Interviewer: The target is tRNA pseudouridine synthase B from Candidatus Saccharibacteria, possibly just one domain of it.

Target sequence: MDEVILIDKPQGMTSFGVVARLRRVLSNQAGKKVKVGHTGTLDPFATGLMIIVTGKKCREAETFTKLDKWYEAEIILGKNSSTGDPEGEITDVSDYEPSLDEIQRVISQFVGKIEQTPPIFSAIKINGERAYKLAREGKQVEIPKRVIEIYSLELLAYEYPKLKIRTHVSSGTYIRTLAVDIGEKLGTGAYCENLRRTKIADYSIDQAKTLADFGITS

Starting minibinder: DEEEEREVIAALRRFLRRGQGEEVLRAFYRADPERFMRYVDRIELSPMLREDVRAFVEDIEEDR

In silico complex, binder last:
């Protein structure tokens, strides 16, 4: 069983959780262990497209991981989150309500090549030591910036404090970081409230199956 | 001890969020399953994430 499977990840489940459930079903059907992997994670709060590889296709996982992505995100202005998403500590920052023109001007500034700092709790090593361990110990950690590319960023809706965007980005782009950076540019603060991956290269969420399609309930 | 518990919990949260650090968690679980579970039981996880932890532990325990 050597397949590429498109899954619409439900909210609240980890990427590991998707893989584990599929592995059990597919292995039961085959009567033997089936190798199953993912090709790029989605955080539990996020939903949308995951590309799952099975059997010999697992050798191609890195090829899928490096592909470009499309996301739709709902950003909350006026507040910050310690993690940039709903799981962090939310604090009020500003009551300033930017105009539609200001929103458009600011988001357009992110199109192109930009630098992002990966989230502090990533597994990235700095001088042989994992960043999350240093941060947990209260030590100052400088996480290297990485160049990513935002190919497009489209305003879908704006009704303060909610800002909804669609964006096409290079592999390794952190939408949580983008949301925070937009809030900084606007002077309001911001965090990513909802996130959905809708495409990976030419693979679309419209082609995706749910876990229920595999007999996985709950 | 409290420092070990904080390290295990931080590693678990990163694994659940990012899929990273699996080998460290497997090593700790194998060394002391009961202590690992006591630390895990003290944190608040959604039912879905708690099921993911159960699946992870079962994967370690199963001889396949």
């Amino acid at each position: 069983m050597d397949e590429v499977i498109l899954i619409d990840k439900p909210q609240g489940m980890t990427s590991f959780g998707v893989v584990a459930r599929l592995r059990r079903v597919l292995s039961n059907q085959a009567g033997k262990k089936v190798k199953v992997g993912h090709t790029g994670t989605l955080d539990p709060f996020a939903t949308g497209l995951m590309i799952i590889v099975t059997g010999k296709k697992c050798r191609e996982a890195e090829t899928f991981t490096k592909l470009d992505k499309w996301y739709e995100a709902e950003i909350i202005l006026g507040k910050n989150s310690s993690t940039g998403d709903p799981e962090g500590e939310i604090t009020d920052v500003s009551d300033y309500e930017p105009s539609l023109d200001e929103i458009q001007r600011v988001i357009s500034q992110f199109v192109g090549k930009i630098e992002q700092t990966p989230p502090i709790f990533s597994a990235i090593k700095i001088n042989g030591e994992r960043a999350y361990k240093l941060a947990r110990e209260g030590k100052q950690v400088e996480i290297p910036k990485r160049v990513i590319e935002i190919y497009s960023l489209e305003l879908l809706a704006y009704e303060y404090p909610k800002l909804k965007i669609r964006t096409h980005v290079s592999s390794g782009t952190y939408i949580r970081t983008l949301a925070v950076d937009i809030g900084e540019k606007l002077g309001t603060g911001a965090y990513c409230e909802n996130l959905r991956r809708t495409k990976i290269a030419d693979y679309s969420i419209d082609q995706a199956k749910t876990l229920a399609d595999f007999g996985i309930t709950s | 001890d409290e420092e070990e518990e904080r390290e295990v919990i931080a590693a678990l949260r990163r694994f659940l969020r990012r899929g990273q650090g699996e080998e460290v968690l497997r090593a700790f679980y194998r060394a002391d399953p009961e202590r690992f579970m006591r630390y895990v039981d003290r944190i608040e996880l959604s039912p879905m994430l708690r099921e993911d932890v159960r699946a992870f532990v079962e994967d370690i325990e199963e001889d396949r």

Designer: Every structure and every effect on binding here comes from computation, not experiment.

Interviewer: Are the binder mutations R17→T, in helix 1, and G21→N, in a loop, bad news for binding?

Designer: The starting design has no reliable pose, so their original contacts are unknown. The prediction is neither good nor bad. T17 grazes the target's P44 and E87, and N21 rests on its F121, apparently to little benefit. The start remains the working design.

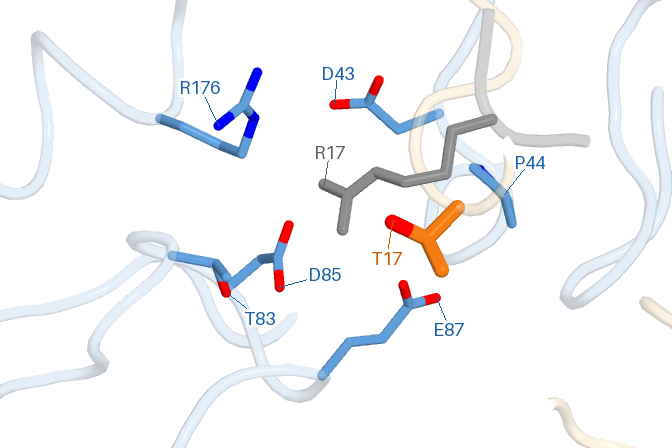
R17→T appears near target P44 and E87, with the old side chain gray, the new one orange and target residues blue. Here and below, any dashes link polar atoms that lie close in one sampled model; the discussion ignores those that don't recur across predictions.

Interviewer: Describe binding with V24→I in helix 2 and A55→L in helix 4, again without known original contacts.

Designer: It is predicted to be far tighter, and this becomes the working design. I24 finds no lasting contact, while L55 lies against the target's A20, R21 and R24 and hydrogen-bonds to R24 through its backbone. Leucine plausibly suits the greasy stems of those arginines, though the two mutations share the credit.

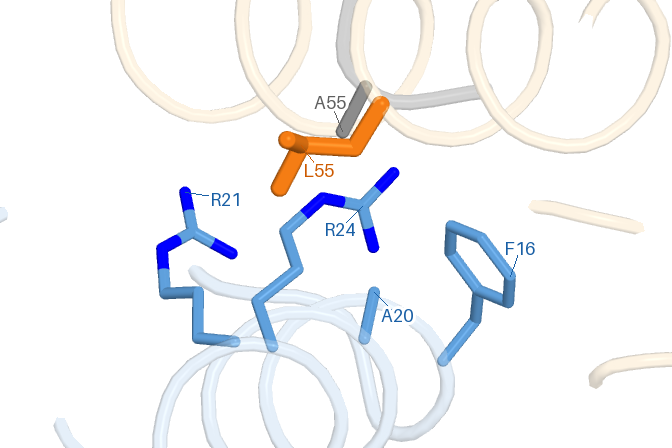
A55→L is shown with target F16, A20, R21 and R24.

Interviewer: L16 in helix 1 packs against the target's T14. Does L16→I make the binder less sticky?

Designer: No, it is modelled as stickier, and we keep it. I16 only brushes T14, but the pose shifts. Binder F15 moves from target F16 to F121, binder E22 reaches F16 and H38, and binder R18 loses its salt bridge to D43. The gain probably comes from this reseating.

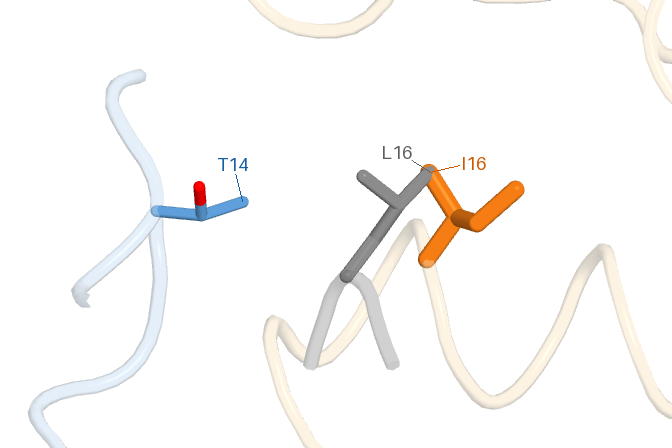
L16→I is shown beside target T14.

Interviewer: What's the likely effect of F15→M, in helix 1, where the ring now rests on target F121?

Designer: Likely no real change, so the working design stays. M15 only skims the target's F121 and I124, and binder L25 leaves F16. The ring seems dispensable.

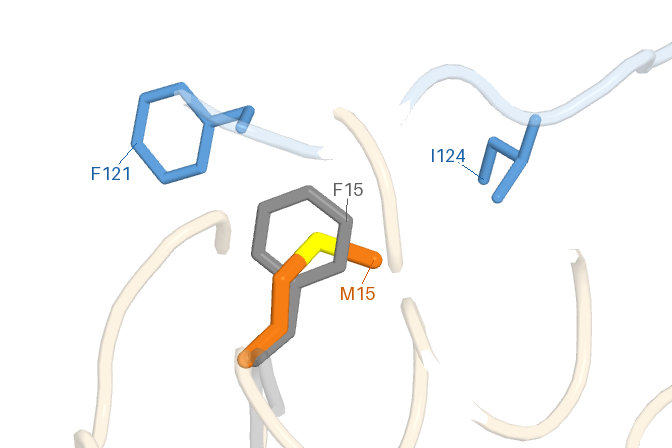
F15→M is shown with target F121 and I124.

Interviewer: Should I expect a boost from F15→M together with L49→I? L49, in helix 4, touches target P44.

Designer: Yes, a boost is predicted, and both mutations join the working design. M15 packs on target F121, and I49 on T14 as well as P44. The pose shifts, bringing binder E4 into a salt bridge with R136 and binder R18 against R176. Since F15→M alone is neutral, the branched isoleucine probably makes the difference, perhaps with methionine's help.

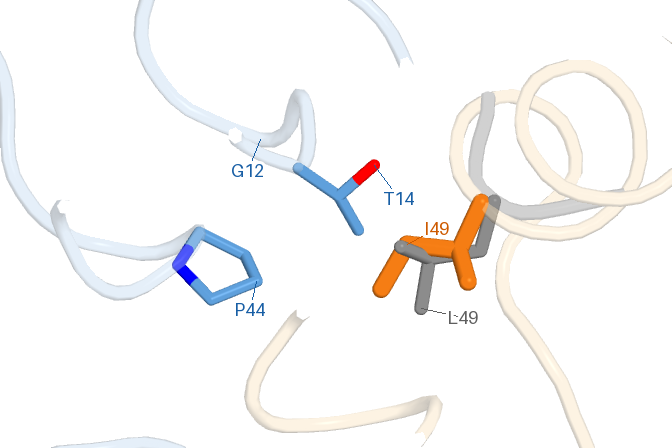
L49→I is shown with target G12, T14 and P44.

Interviewer: V8 in helix 1 touches target Y132, and D59 in helix 4 forms salt bridges with R23 and R24. Are V8→M and D59→W bad news?

Designer: Neither good nor bad, by prediction, and neither is kept. M8 has no stable contact, while W59 covers the target's V19, A20 and R23. Binder L55 loses R24, but binder E62 pairs with R23, so gains may offset losses.

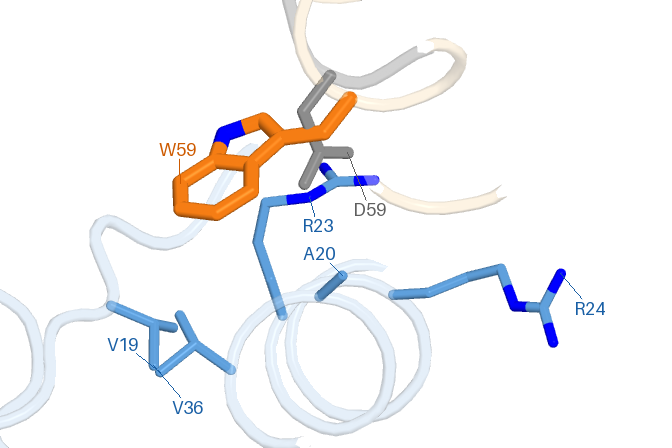
D59→W is shown with target V19, A20, R23 and R24.

Interviewer: E22 in helix 2 packs on target F16 and hydrogen-bonds to H38, while L55 covers A20, R21 and R24. How does a design with E22→S and L55→E compare?

Designer: Its predicted binding is far weaker than the working design's. S22 hardly reaches target F16 and misses H38. E55 forms a salt bridge with R24, but leaves A20, and binder D59 loses its own bridge to R24. Lost packing at either position could be responsible.

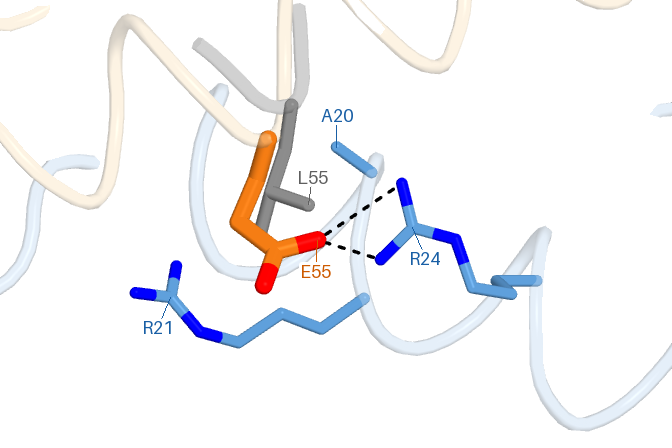
L55→E is shown with target A20, R21 and R24.

Interviewer: Do I16→T and E22→A make it less sticky? I16 brushes target T14, and E22 holds F16 and H38.

Designer: Yes, much less sticky in the model, so both are dropped. T16 meets target T41, A22 holds nothing, and the pose shifts, separating binder E4 from R136 and binder M15 from F121. The smaller side chains may no longer seat the binder, though I can't separate their effects.

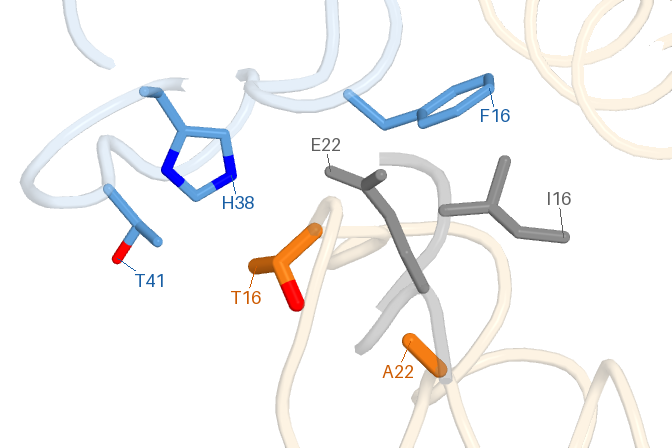
I16→T and E22→A are shown with target F16, H38 and T41, the old binder laid onto the new pose.

Interviewer: What's the likely effect of E5→N and E62→D? E5, in helix 1, has no regular partner, and the backbone of E62, in helix 4, hydrogen-bonds to target K33.

Designer: Likely no real change, and the working design stands. N5 stays free, and D62 keeps the bond, which needs no particular side chain. A pose shift separates binder E4 from target R136, suggesting that bridge is expendable.

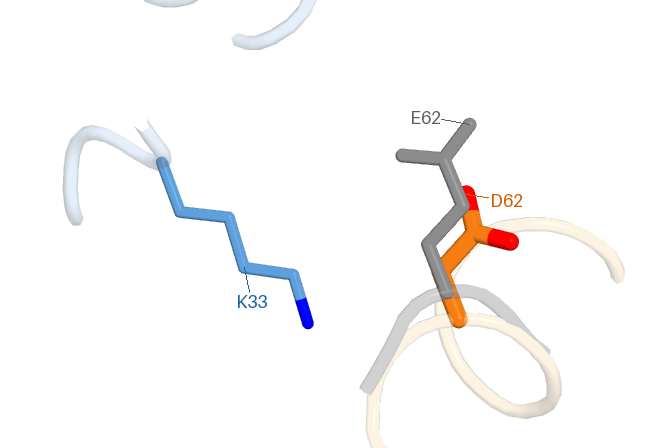
E62→D is shown with target K33.

Interviewer: Should I expect D59→E to boost binding? The aspartate bridges target R23 and R24.

Designer: No, expect a decline, so aspartate stays. E59 touches the target's A20 and keeps the R23 bridge, but loses R24, as does binder L55. The charge is unchanged, so the longer side chain probably fits the arginine pair less well.

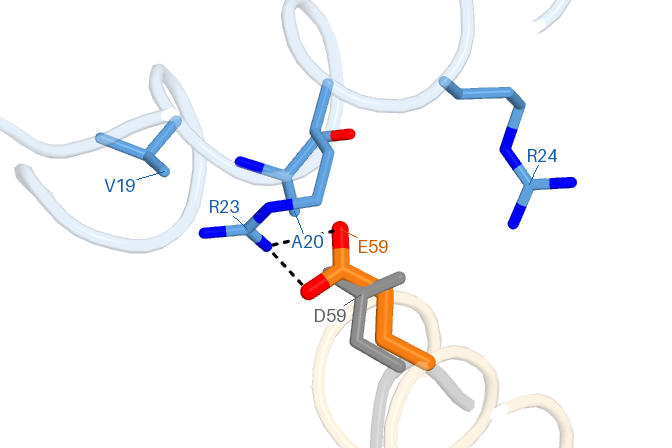
D59→E is shown with target V19, A20, R23 and R24.

Interviewer: Is D59→Q, at that same arginine pair, bad news?

Designer: It's predicted to be neither good nor bad, and isn't adopted. Q59 packs on target A20 and R23 and hydrogen-bonds to the A20 backbone. Binder L55 and E58 lose R24, but binder E62 and D63 now pair with R23. A neutral residue may let neighbouring acids take over, a compensation absent with glutamate.

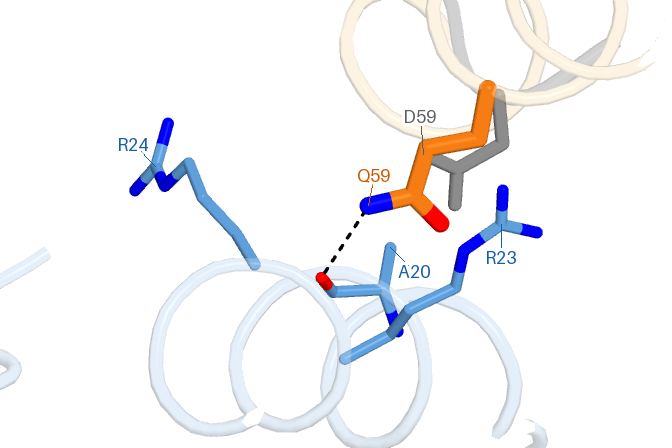
D59→Q is shown with target A20, R23 and R24.

Interviewer: In helix 2, E23 has no settled contact, and A27 grazes target I126, G128 and A131. Describe binding with E23→F and A27→Q.

Designer: It is modelled as about equal to the working design, which we retain. Both new side chains lean on target I126, so extra packing there seems to add little.

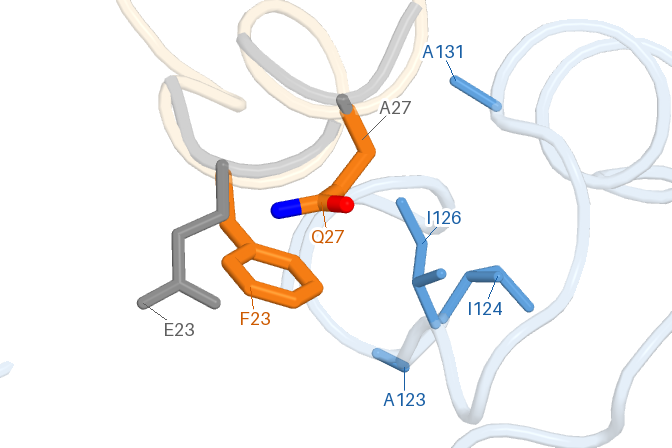
E23→F and A27→Q are shown with target A123, I124, I126 and A131.

Interviewer: Loop residue G19 lightly touches target T14, F16, T41 and P44, and D63 in helix 4 pairs with K33. With G19→N and D63→S, is the binder less sticky?

Designer: Yes, far less by prediction, and neither is kept. N19 hydrogen-bonds to the backbone of target S15 and F16, but binder Q20 leaves T41, and S63 loses the K33 salt bridge. Either mutation could be costly.

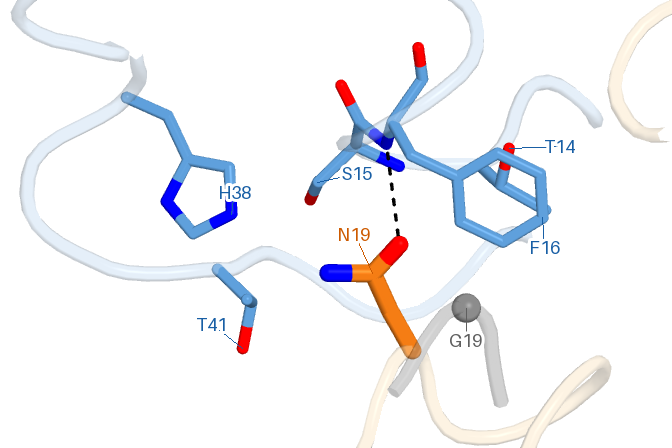
G19→N is shown with target T14, S15, F16, H38 and T41.

Interviewer: What's the likely effect of G19→N alone, at that same loop contact?

Designer: Likely a loss, so glycine stays. N19 makes the same backbone bonds and packs on target T14, S15, F16 and T41, while binder Q20 trades T41 for P119. More contacts need not help, and this loop may need glycine's small size or flexibility. The steeper fall with D63→S suggests that the K33 bridge contributes too.

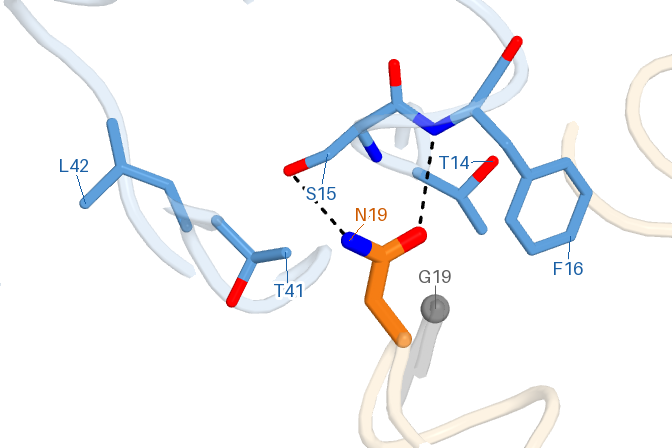
G19→N is shown with target T14, S15, F16, T41 and L42.

Interviewer: Should I expect a boost from E22→A with D52→G? E22 holds target F16 and H38. D52, in helix 4, hydrogen-bonds to T14, packs on F16 and G17, and bridges to R21.

Designer: No, expect a steep decline, and the working design is unchanged. A22 loses its contacts, and G52 makes only faint ones, without the hydrogen bonds or salt bridge. Glycine may also loosen the helix. Both losses are plausible causes, but neither is isolated.

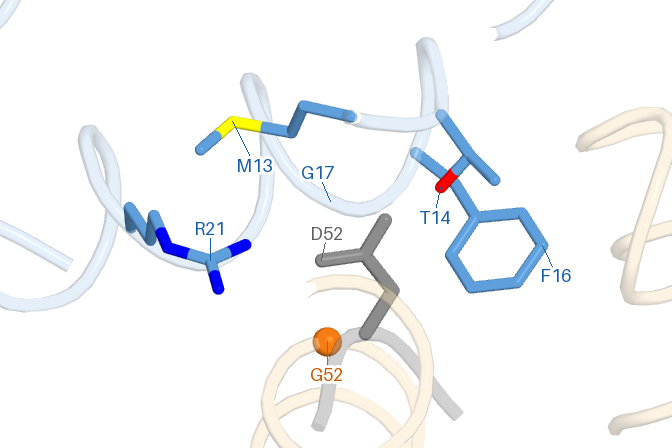
D52→G is shown with target M13, T14, F16, G17 and R21.

Interviewer: Are Q20→L and D59→T bad news? Loop residue Q20 rests on target T41, and D59 bridges R23 and R24.

Designer: Neither good nor bad in the prediction, so they aren't carried forward. L20 keeps target T41, and T59 touches A20 and R23. Binder L55 loses R24, while binder E62 and D63 pick up R23, probably compensating as they do with glutamine.

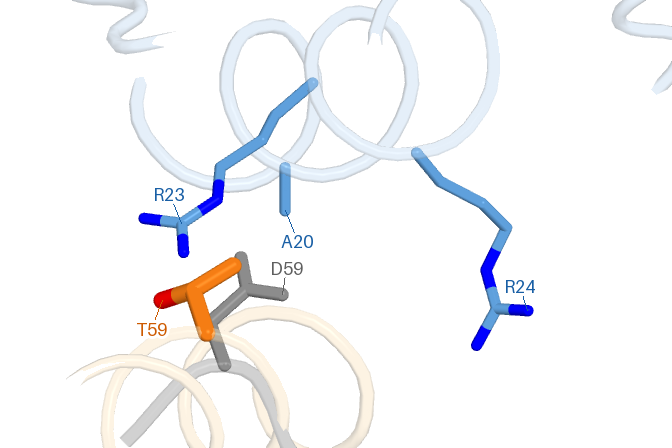
D59→T is shown with target A20, R23 and R24.

Interviewer: Which design is best overall?

Designer: The one carrying F15→M, L16→I, V24→I, L49→I and A55→L. It has a confident modelled interface and is predicted to bind far better than the start.

Final sequence: DEEEEREVIAALRRMIRRGQGEEILRAFYRADPERFMRYVDRIELSPMIREDVRLFVEDIEEDR

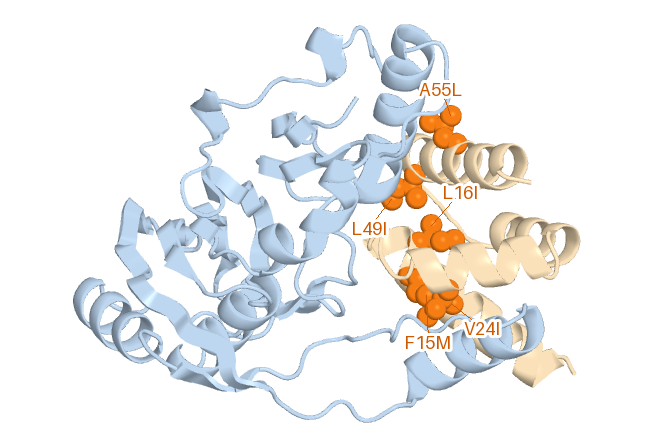
The final complex is shown with the target pale blue, the binder pale orange and the side chains that differ from the start as orange spheres.

Interviewer: What does this target want from a binder?

Designer: The predictions favor hydrophobic packing bordered by acids. On the binder, that means leucine at 55 against the target's A20, R21 and R24, isoleucine at 49 against T14 and P44, and isoleucine at 16, apparently to set the pose. Methionine at 15 and isoleucine at 24 meet target F121, while V53 and F56 meet F16.

They also favor keeping binder E22 at target F16 and H38, D52 at T14 and R21, and D63 at K33, although these are only ever changed alongside another mutation. Binder position 59 tolerates aspartate or the neutral residues tried, and added bulk at target I126 brings no predicted gain. Avoid glutamate at 59, asparagine in place of G19, and shortening E22, a change shared by several of the largest predicted losses.